The surface covered by this nanobody combined a helical face with neighboring loops on the target, a type II secretion system GspG C-terminal domain-containing protein from Oceanidesulfovibrio indonesiensis. All structures and outcomes here were computed, not measured, with effects on binding inferred from models of the complex.

Target sequence: MMQSFVTKLLALGLSLGLIAGNAEDIERFYHEVTAQTLYVVSAMDMRNIGMMLDYEYVRTGRYPDKSRFEDWMRKTFKENQSRELALDVWGTPWEYSTSAKGKTFRLVSAGPDTLHGTDDDLVYTGP

Starting nanobody: QVQLVESGGGVVQPGRSLRLSCAASGSTFGIINMGWYRQAPGKQRELVASINIADGRTNYADSVKGRFTISRDNSKNTMYLQMNSLKPEDTAVYYCYALQLSFDSAGNPSVYAYWGQGTQVTVSS

The predicted pose of the binder on its target:
Amino acid sequence: MMQSFVTKLLALGLSLGLIAGNAEDIERFYHEVTAQTLYVVSAMDMRNIGMMLDYEYVRTGRYPDKSRFEDWMRKTFKENQSRELALDVWGTPWEYSTSAKGKTFRLVSAGPDTLHGTDDDLVYTGP
Amino acid sequence: QVQLVESGGGVVQPGRSLRLSCAASGSTFGIINMGWYRQAPGKQRELVASINIADGRTNYADSVKGRFTISRDNSKNTMYLQMNSLKPEDTAVYYCYALQLSFDSAGNPSVYAYWGQGTQVTVSS
């Protein structure tokens, strides 16, 4: 479904770009579609991490603390065909924190600019 | 699949320079980000530098800012790390990585990371 939609959108963009006669317009359209797709993948990744964090909370009564988060991530998520969930889709390590009692968490992707603390940060909180 | 091969590592004295190369081959369509991680003995792997393929935006670890420069040639399949003013603290295995957006047979998108085998950089007097 997603592949078919993206493929059709790309075909439309190529057709419009050829009518306009500008290869730079076609490349820009491709990069814009890719950028939007990365937000979708980021949301999927953050939701999956959040679900496993919630499972850990149900099991132990608290979220993993910040110092154990990277080790917890590695142990919780099996290697998936060269995938490593230690990084967001833009190649930046996640920022992760919990409340003092381990009852809430905050997971932050730096977003496309790869800089934490900026306007394109993506935030997922729980419970 | 994407294959990454690093080269250019070696042993150098403090204050000297090295240039690392990373050649990408295989199914390279959809690569969106490339960069370098390093790992010193007994330490966790750390990001050194990255480059966004679409716009050329770069990111650097604080420890290397001003000394290291990441770049990519016009072919877009080879990436470089110019490492100037090397310090003993830069001693590590340096790993090239690439992130690729791909779709499975059901059309679901994912981002996959690919890693090279690493090249040793040793900075000692």

Numbering runs sequentially along each chain rather than following an antibody scheme. Substitutions were always in the binder, and each trial was built on and compared with the baseline, the best design up to that point.

Trial 1 introduced I32Y in CDR1 and F103Y in CDR3, and the modelled interaction got stronger. I32 had rested against target L38. The tyrosine kept that contact, reached target V89 and hydrogen-bonded to its backbone. At binder position 103, the new tyrosine gave up a contact with target V6 but stayed against T37 and formed a hydrogen bond to it. Both sites plausibly suited a ring with a polar tip, though their contributions were not separated. Both substitutions entered the baseline.

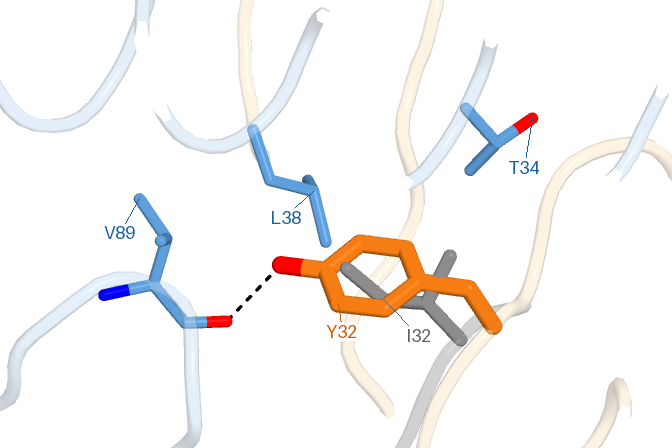
I32Y beside target T34, L38 and V89, with the old side chain gray, the new one orange and target residues blue. Each close-up shows one of several predicted models, with close polar atoms joined by dashes; the text goes by what most predictions agree on, which may be fewer bonds.

With Y32F and L99Y in trial 2, predicted affinity fell. Lacking the hydroxyl, F32 touched target L38 but lost both the contact and the hydrogen bond with V89. In CDR3, L99 had lain against target W90, whereas the larger tyrosine met R83 and V89 instead. Either loss could explain the decline, and the pair was dropped.

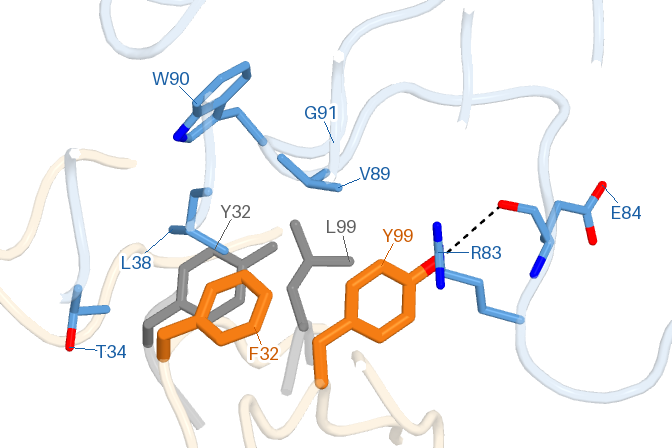
L99Y and Y32F among target L38, R83, V89 and W90.

Trial 3 combined Y97T and Y103S in CDR3 and was computed to be unfavorable. Y97 had only grazed target G91, while Y103 had leaned on and hydrogen-bonded to target T37. Neither smaller residue held a steady contact, and binder Y32 also slipped off target V89. Serine retained a hydroxyl but probably lacked the reach to use it. The baseline was unchanged.

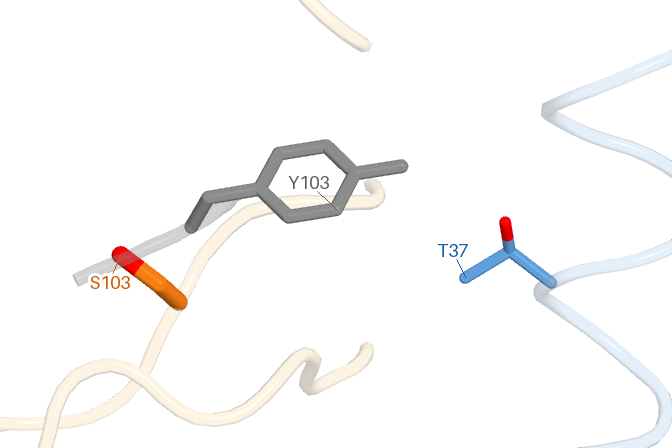
Y103S next to target T37.

In trial 4, P109W in CDR3 weakened the modelled interaction and was discarded. The proline had fitted against target T37 and V41, but tryptophan touched only T37, and binder Y103 lost its hold on that same threonine. A bulky ring may have crowded this part of the helix, or the loop may have needed proline's rigidity.

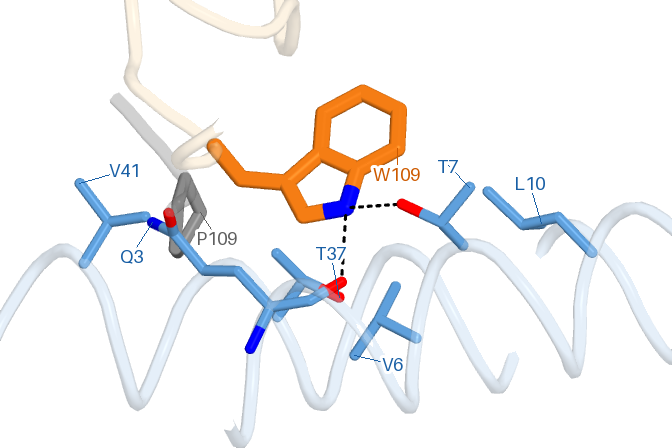
P109W with target T37, V41 and nearby residues.

Trial 5 paired L101F with Y114F, both in CDR3, and the modelled interface deteriorated sharply. The phenylalanines kept their predecessors' partners, target T34 and T37 for position 101 and target S82 for position 114. The losses lay elsewhere, as binder Y32 left target V89 and binder Y103 left T37. A ring at 101 may have displaced its neighbors, but it was not tested alone. Neither substitution was kept.

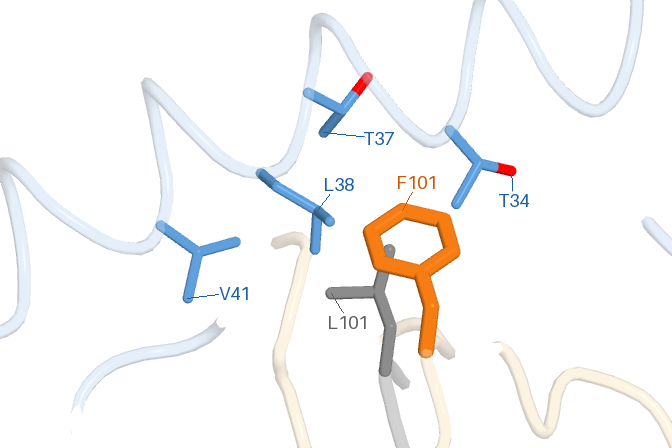
L101F against target T34, T37, L38 and V41.

Y103W, in trial 6, left predicted affinity about level. Tryptophan still lay against target T37 but made no hydrogen bond to it. This suggested that a large ring covering T37 could serve without the bond. Y103 stayed in the baseline.

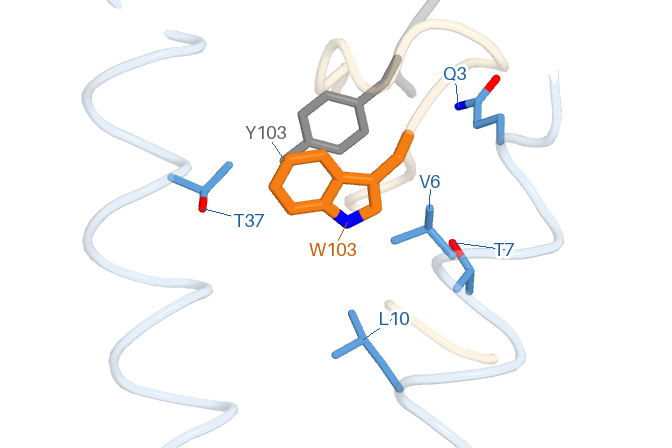
Y103W near target Q3, V6, T7, L10 and T37.

Trial 7 made Y32L and Y112Q, which together were predicted to be harmful. Leucine retained target L38 but lost the packing and hydrogen bond at V89. In CDR3, Y112 had rested on target S82, and glutamine merely brushed S82 and E84. Binder A54 also parted from target H31, and binder Y103 from T37. Removing both rings apparently loosened the interface beyond the altered sites, and the baseline stood.

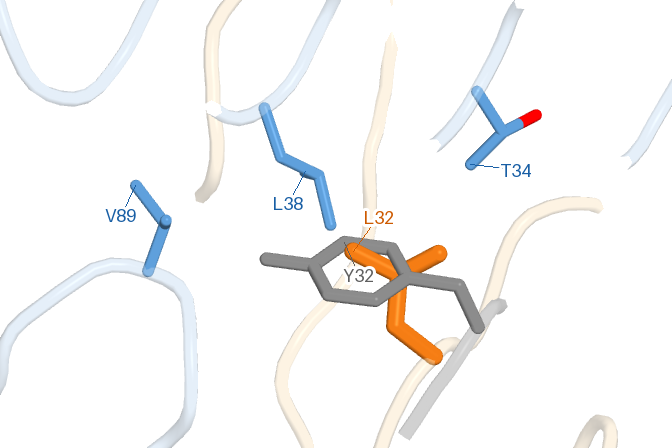
Y32L beside target T34, L38 and V89.

The modelled interface improved in trial 8, with S105L and A113D in CDR3. Position 105 had no steady target contact before or after. A113 had scarcely reached target S82, but D113 made a backbone-to-backbone hydrogen bond with it, lay against R83 and hydrogen-bonded to the backbone of E84, despite that residue's like charge.

Binder V111 also gained a backbone bond to S82 while losing target V41. Binder R45 reached target L87, and binder N59 bonded to the backbone of the target's own D113. Closer pairing of CDR3 with the target's S82–E84 loop was a plausible cause, though neither substitution was isolated. Both were carried forward.

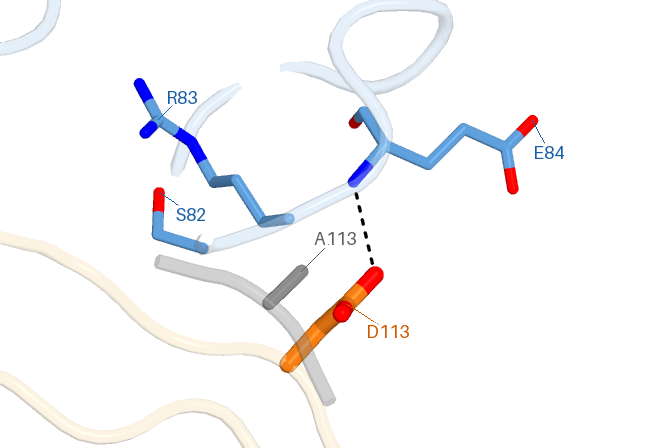
A113D alongside target S82, R83 and E84.

In trial 9, G30R in CDR1 lowered predicted affinity. The glycine had been only marginally in touch with target Y30. Arginine settled against that ring, but binder F29 lost its own contact with it. Farther away, binder D113 no longer sat close to the charge of target E84. Trading an aromatic partner for a flexible, charged one may have been a poor exchange, so G30 was retained.

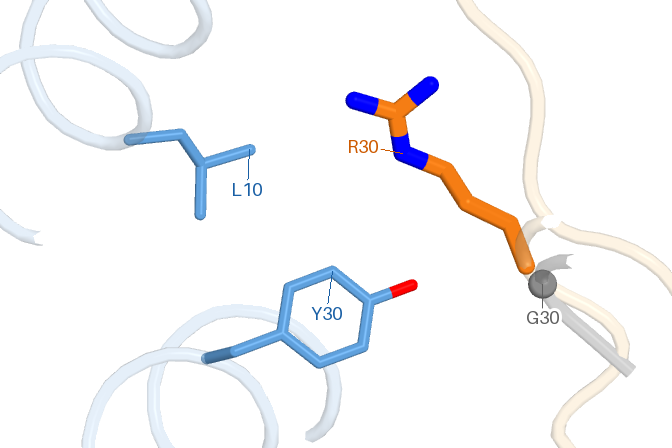
G30R near target L10 and Y30.

Trial 10 combined Y32V with V111W and was computed to be strongly unfavorable. Y32 had touched target L38 and bonded to the V89 backbone, while V111 had lain against target R83 and bonded to the S82 backbone. The variant could not be placed reliably on the target, so its contacts were unknown. Loss of the tyrosine, excess bulk at 111 or both could have been responsible, and the pair was rejected.

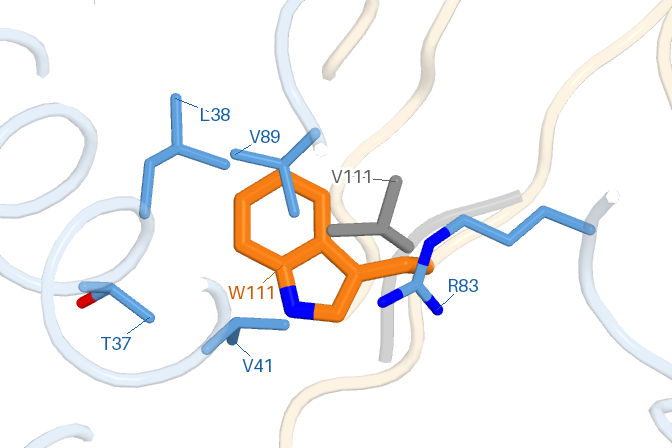
V111W, with the variant laid onto the earlier design's pose, among target T37, L38, V41, R83 and V89.

With Y32G in CDR1 and N108Y in CDR3, in trial 11, predicted affinity fell steeply. Again the model gave no trustworthy binding arrangement. Glycine removed the side chain that had engaged target L38 and V89, whereas N108 had only skimmed target S4. The missing tyrosine was the likelier cause, although harm from Y108 could not be excluded. The baseline remained as it was.

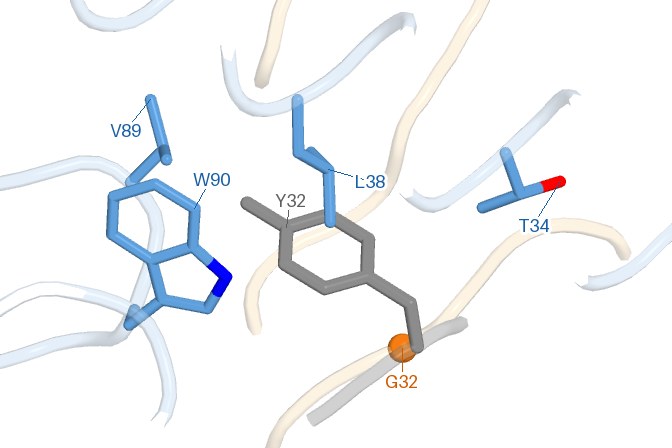
Y32G with target T34, L38, V89 and W90.

Trial 12 introduced S50P in CDR2, and the modelled interaction strengthened. Serine had made only glancing contact with target T114, while proline sat against it. The compact nonpolar ring probably offered the threonine's methyl group a better surface, and may also have stiffened the binder locally. P50 joined the baseline.

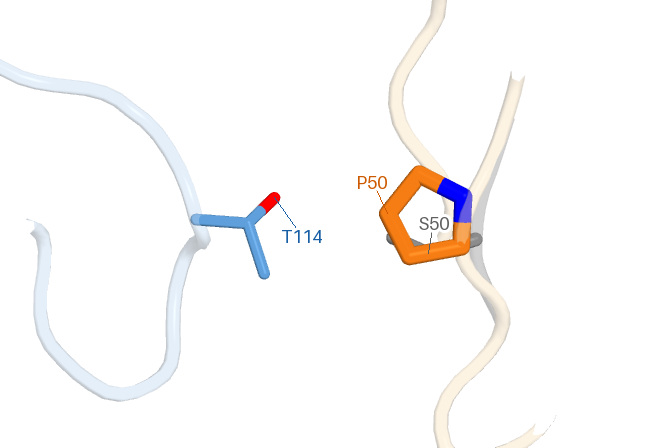
S50P next to target T114.

In trial 13, V111I and D113L were together predicted to be harmless, with no clear gain. I111 added contacts with target L38, V41 and V89 and still touched R83. It kept the backbone bond to S82 but lost the one to R83. L113 preserved the backbone pairing with S82 and the contact with R83, and replaced the hydrogen bond and like-charge approach to E84 with simple packing. Gains and losses may have cancelled, and aspartate did not appear essential. The baseline kept V111 and D113.

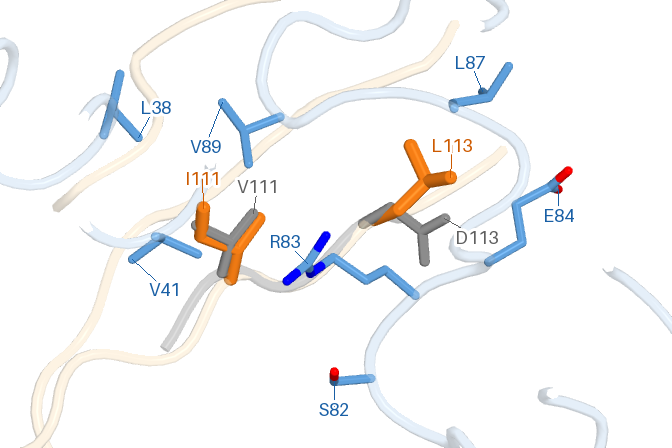
V111I and D113L among target L38, V41, S82, R83, E84 and V89.

Trial 14 made L99V and N108G, and the modelled interface deteriorated. The shorter valine lost target W90 and only grazed V89. N108 had no steady partner, and glycine did little more than brush target T7, while adjacent binder P109 lost target V41. As with L99Y, a decline accompanied the loss of W90, although a more flexible loop could also have contributed. Neither substitution was adopted.

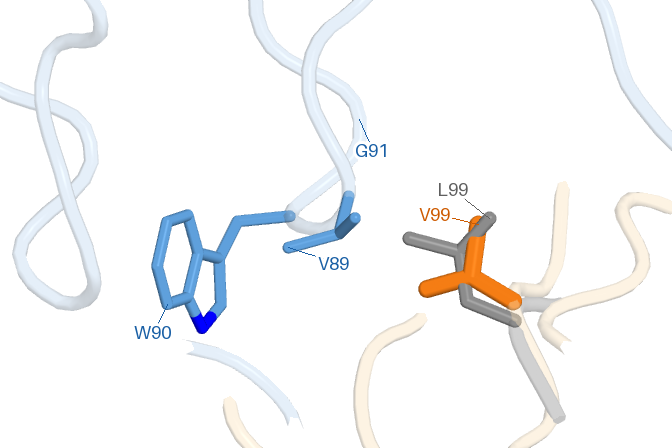
L99V beside target V89, W90 and G91.

With L101I and V111T in trial 15, the modelled interaction became much weaker. I101 kept target T34 and T37 and added a backbone hydrogen bond to Y30. T111 still touched target R83 and bonded through its backbone to S82, but its backbone bond to R83 gave way to a side-chain one. Binder Y103 gained contact with target Y30 and a hydrogen bond to T34, while binder Y32 lost its packing against V89 and binder P109 lost V41. The new bonds may not have repaid those nonpolar losses, but the contacts did not explain so large a drop. The pair was set aside.

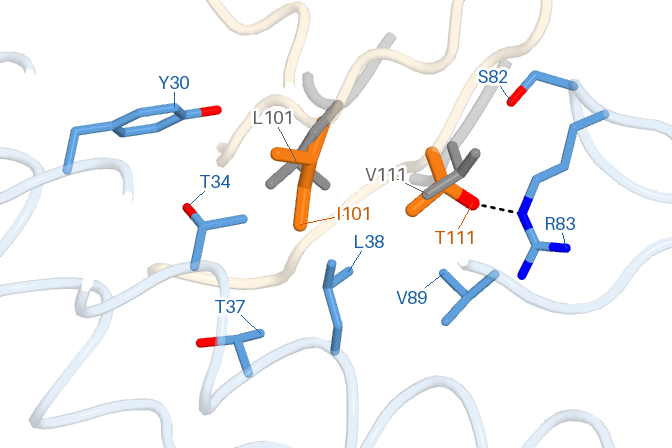
V111T and L101I among target Y30, T34, T37, L38, R83 and V89.

The best design overall came from trial 12 and carried I32Y, S50P, F103Y, S105L and A113D. Its interface was modelled with confidence, and its predicted affinity was far above that of the starting nanobody.

Final sequence: QVQLVESGGGVVQPGRSLRLSCAASGSTFGIYNMGWYRQAPGKQRELVAPINIADGRTNYADSVKGRFTISRDNSKNTMYLQMNSLKPEDTAVYYCYALQLSYDLAGNPSVYDYWGQGTQVTVSS

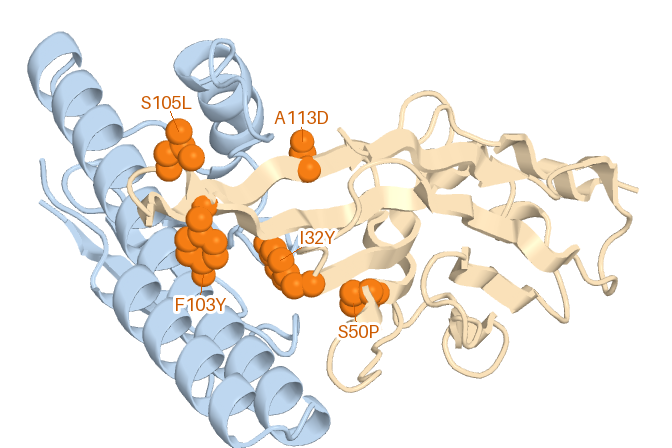
The whole final complex, with the target pale blue, the binder pale orange and side chains that differ from the start shown as orange spheres.

Against this target, the predictions favored tyrosine at binder position 32, spanning target L38 and V89 and bonding to the V89 backbone. Every variant that replaced it fared worse, though always alongside another substitution. The target helix was best served by L101 against T34 and T37, a large aromatic residue at 103 over T37, and compact P109 against T37 and V41, with binder F29 left on target Y30.

On the target's loops, the models favored L99 against W90, P50 against T114, and CDR3 backbone pairing along S82–E84. Valine or isoleucine at 111 and aspartate or leucine at 113 were compatible with that pairing. The binder's framework added salt bridges, from K76 to target E27 and from R45 to target E70 and E84, which no trial tested directly.

The predictions argued against arginine at 30 and tryptophan at 109. Less directly, they argued against shrinking the side chains at 32, 103 or 112, replacing the leucines at 99 or 101, or putting tryptophan or threonine at 111. New contacts were often computed to be a poor bargain when they cost a neighboring residue its existing ones.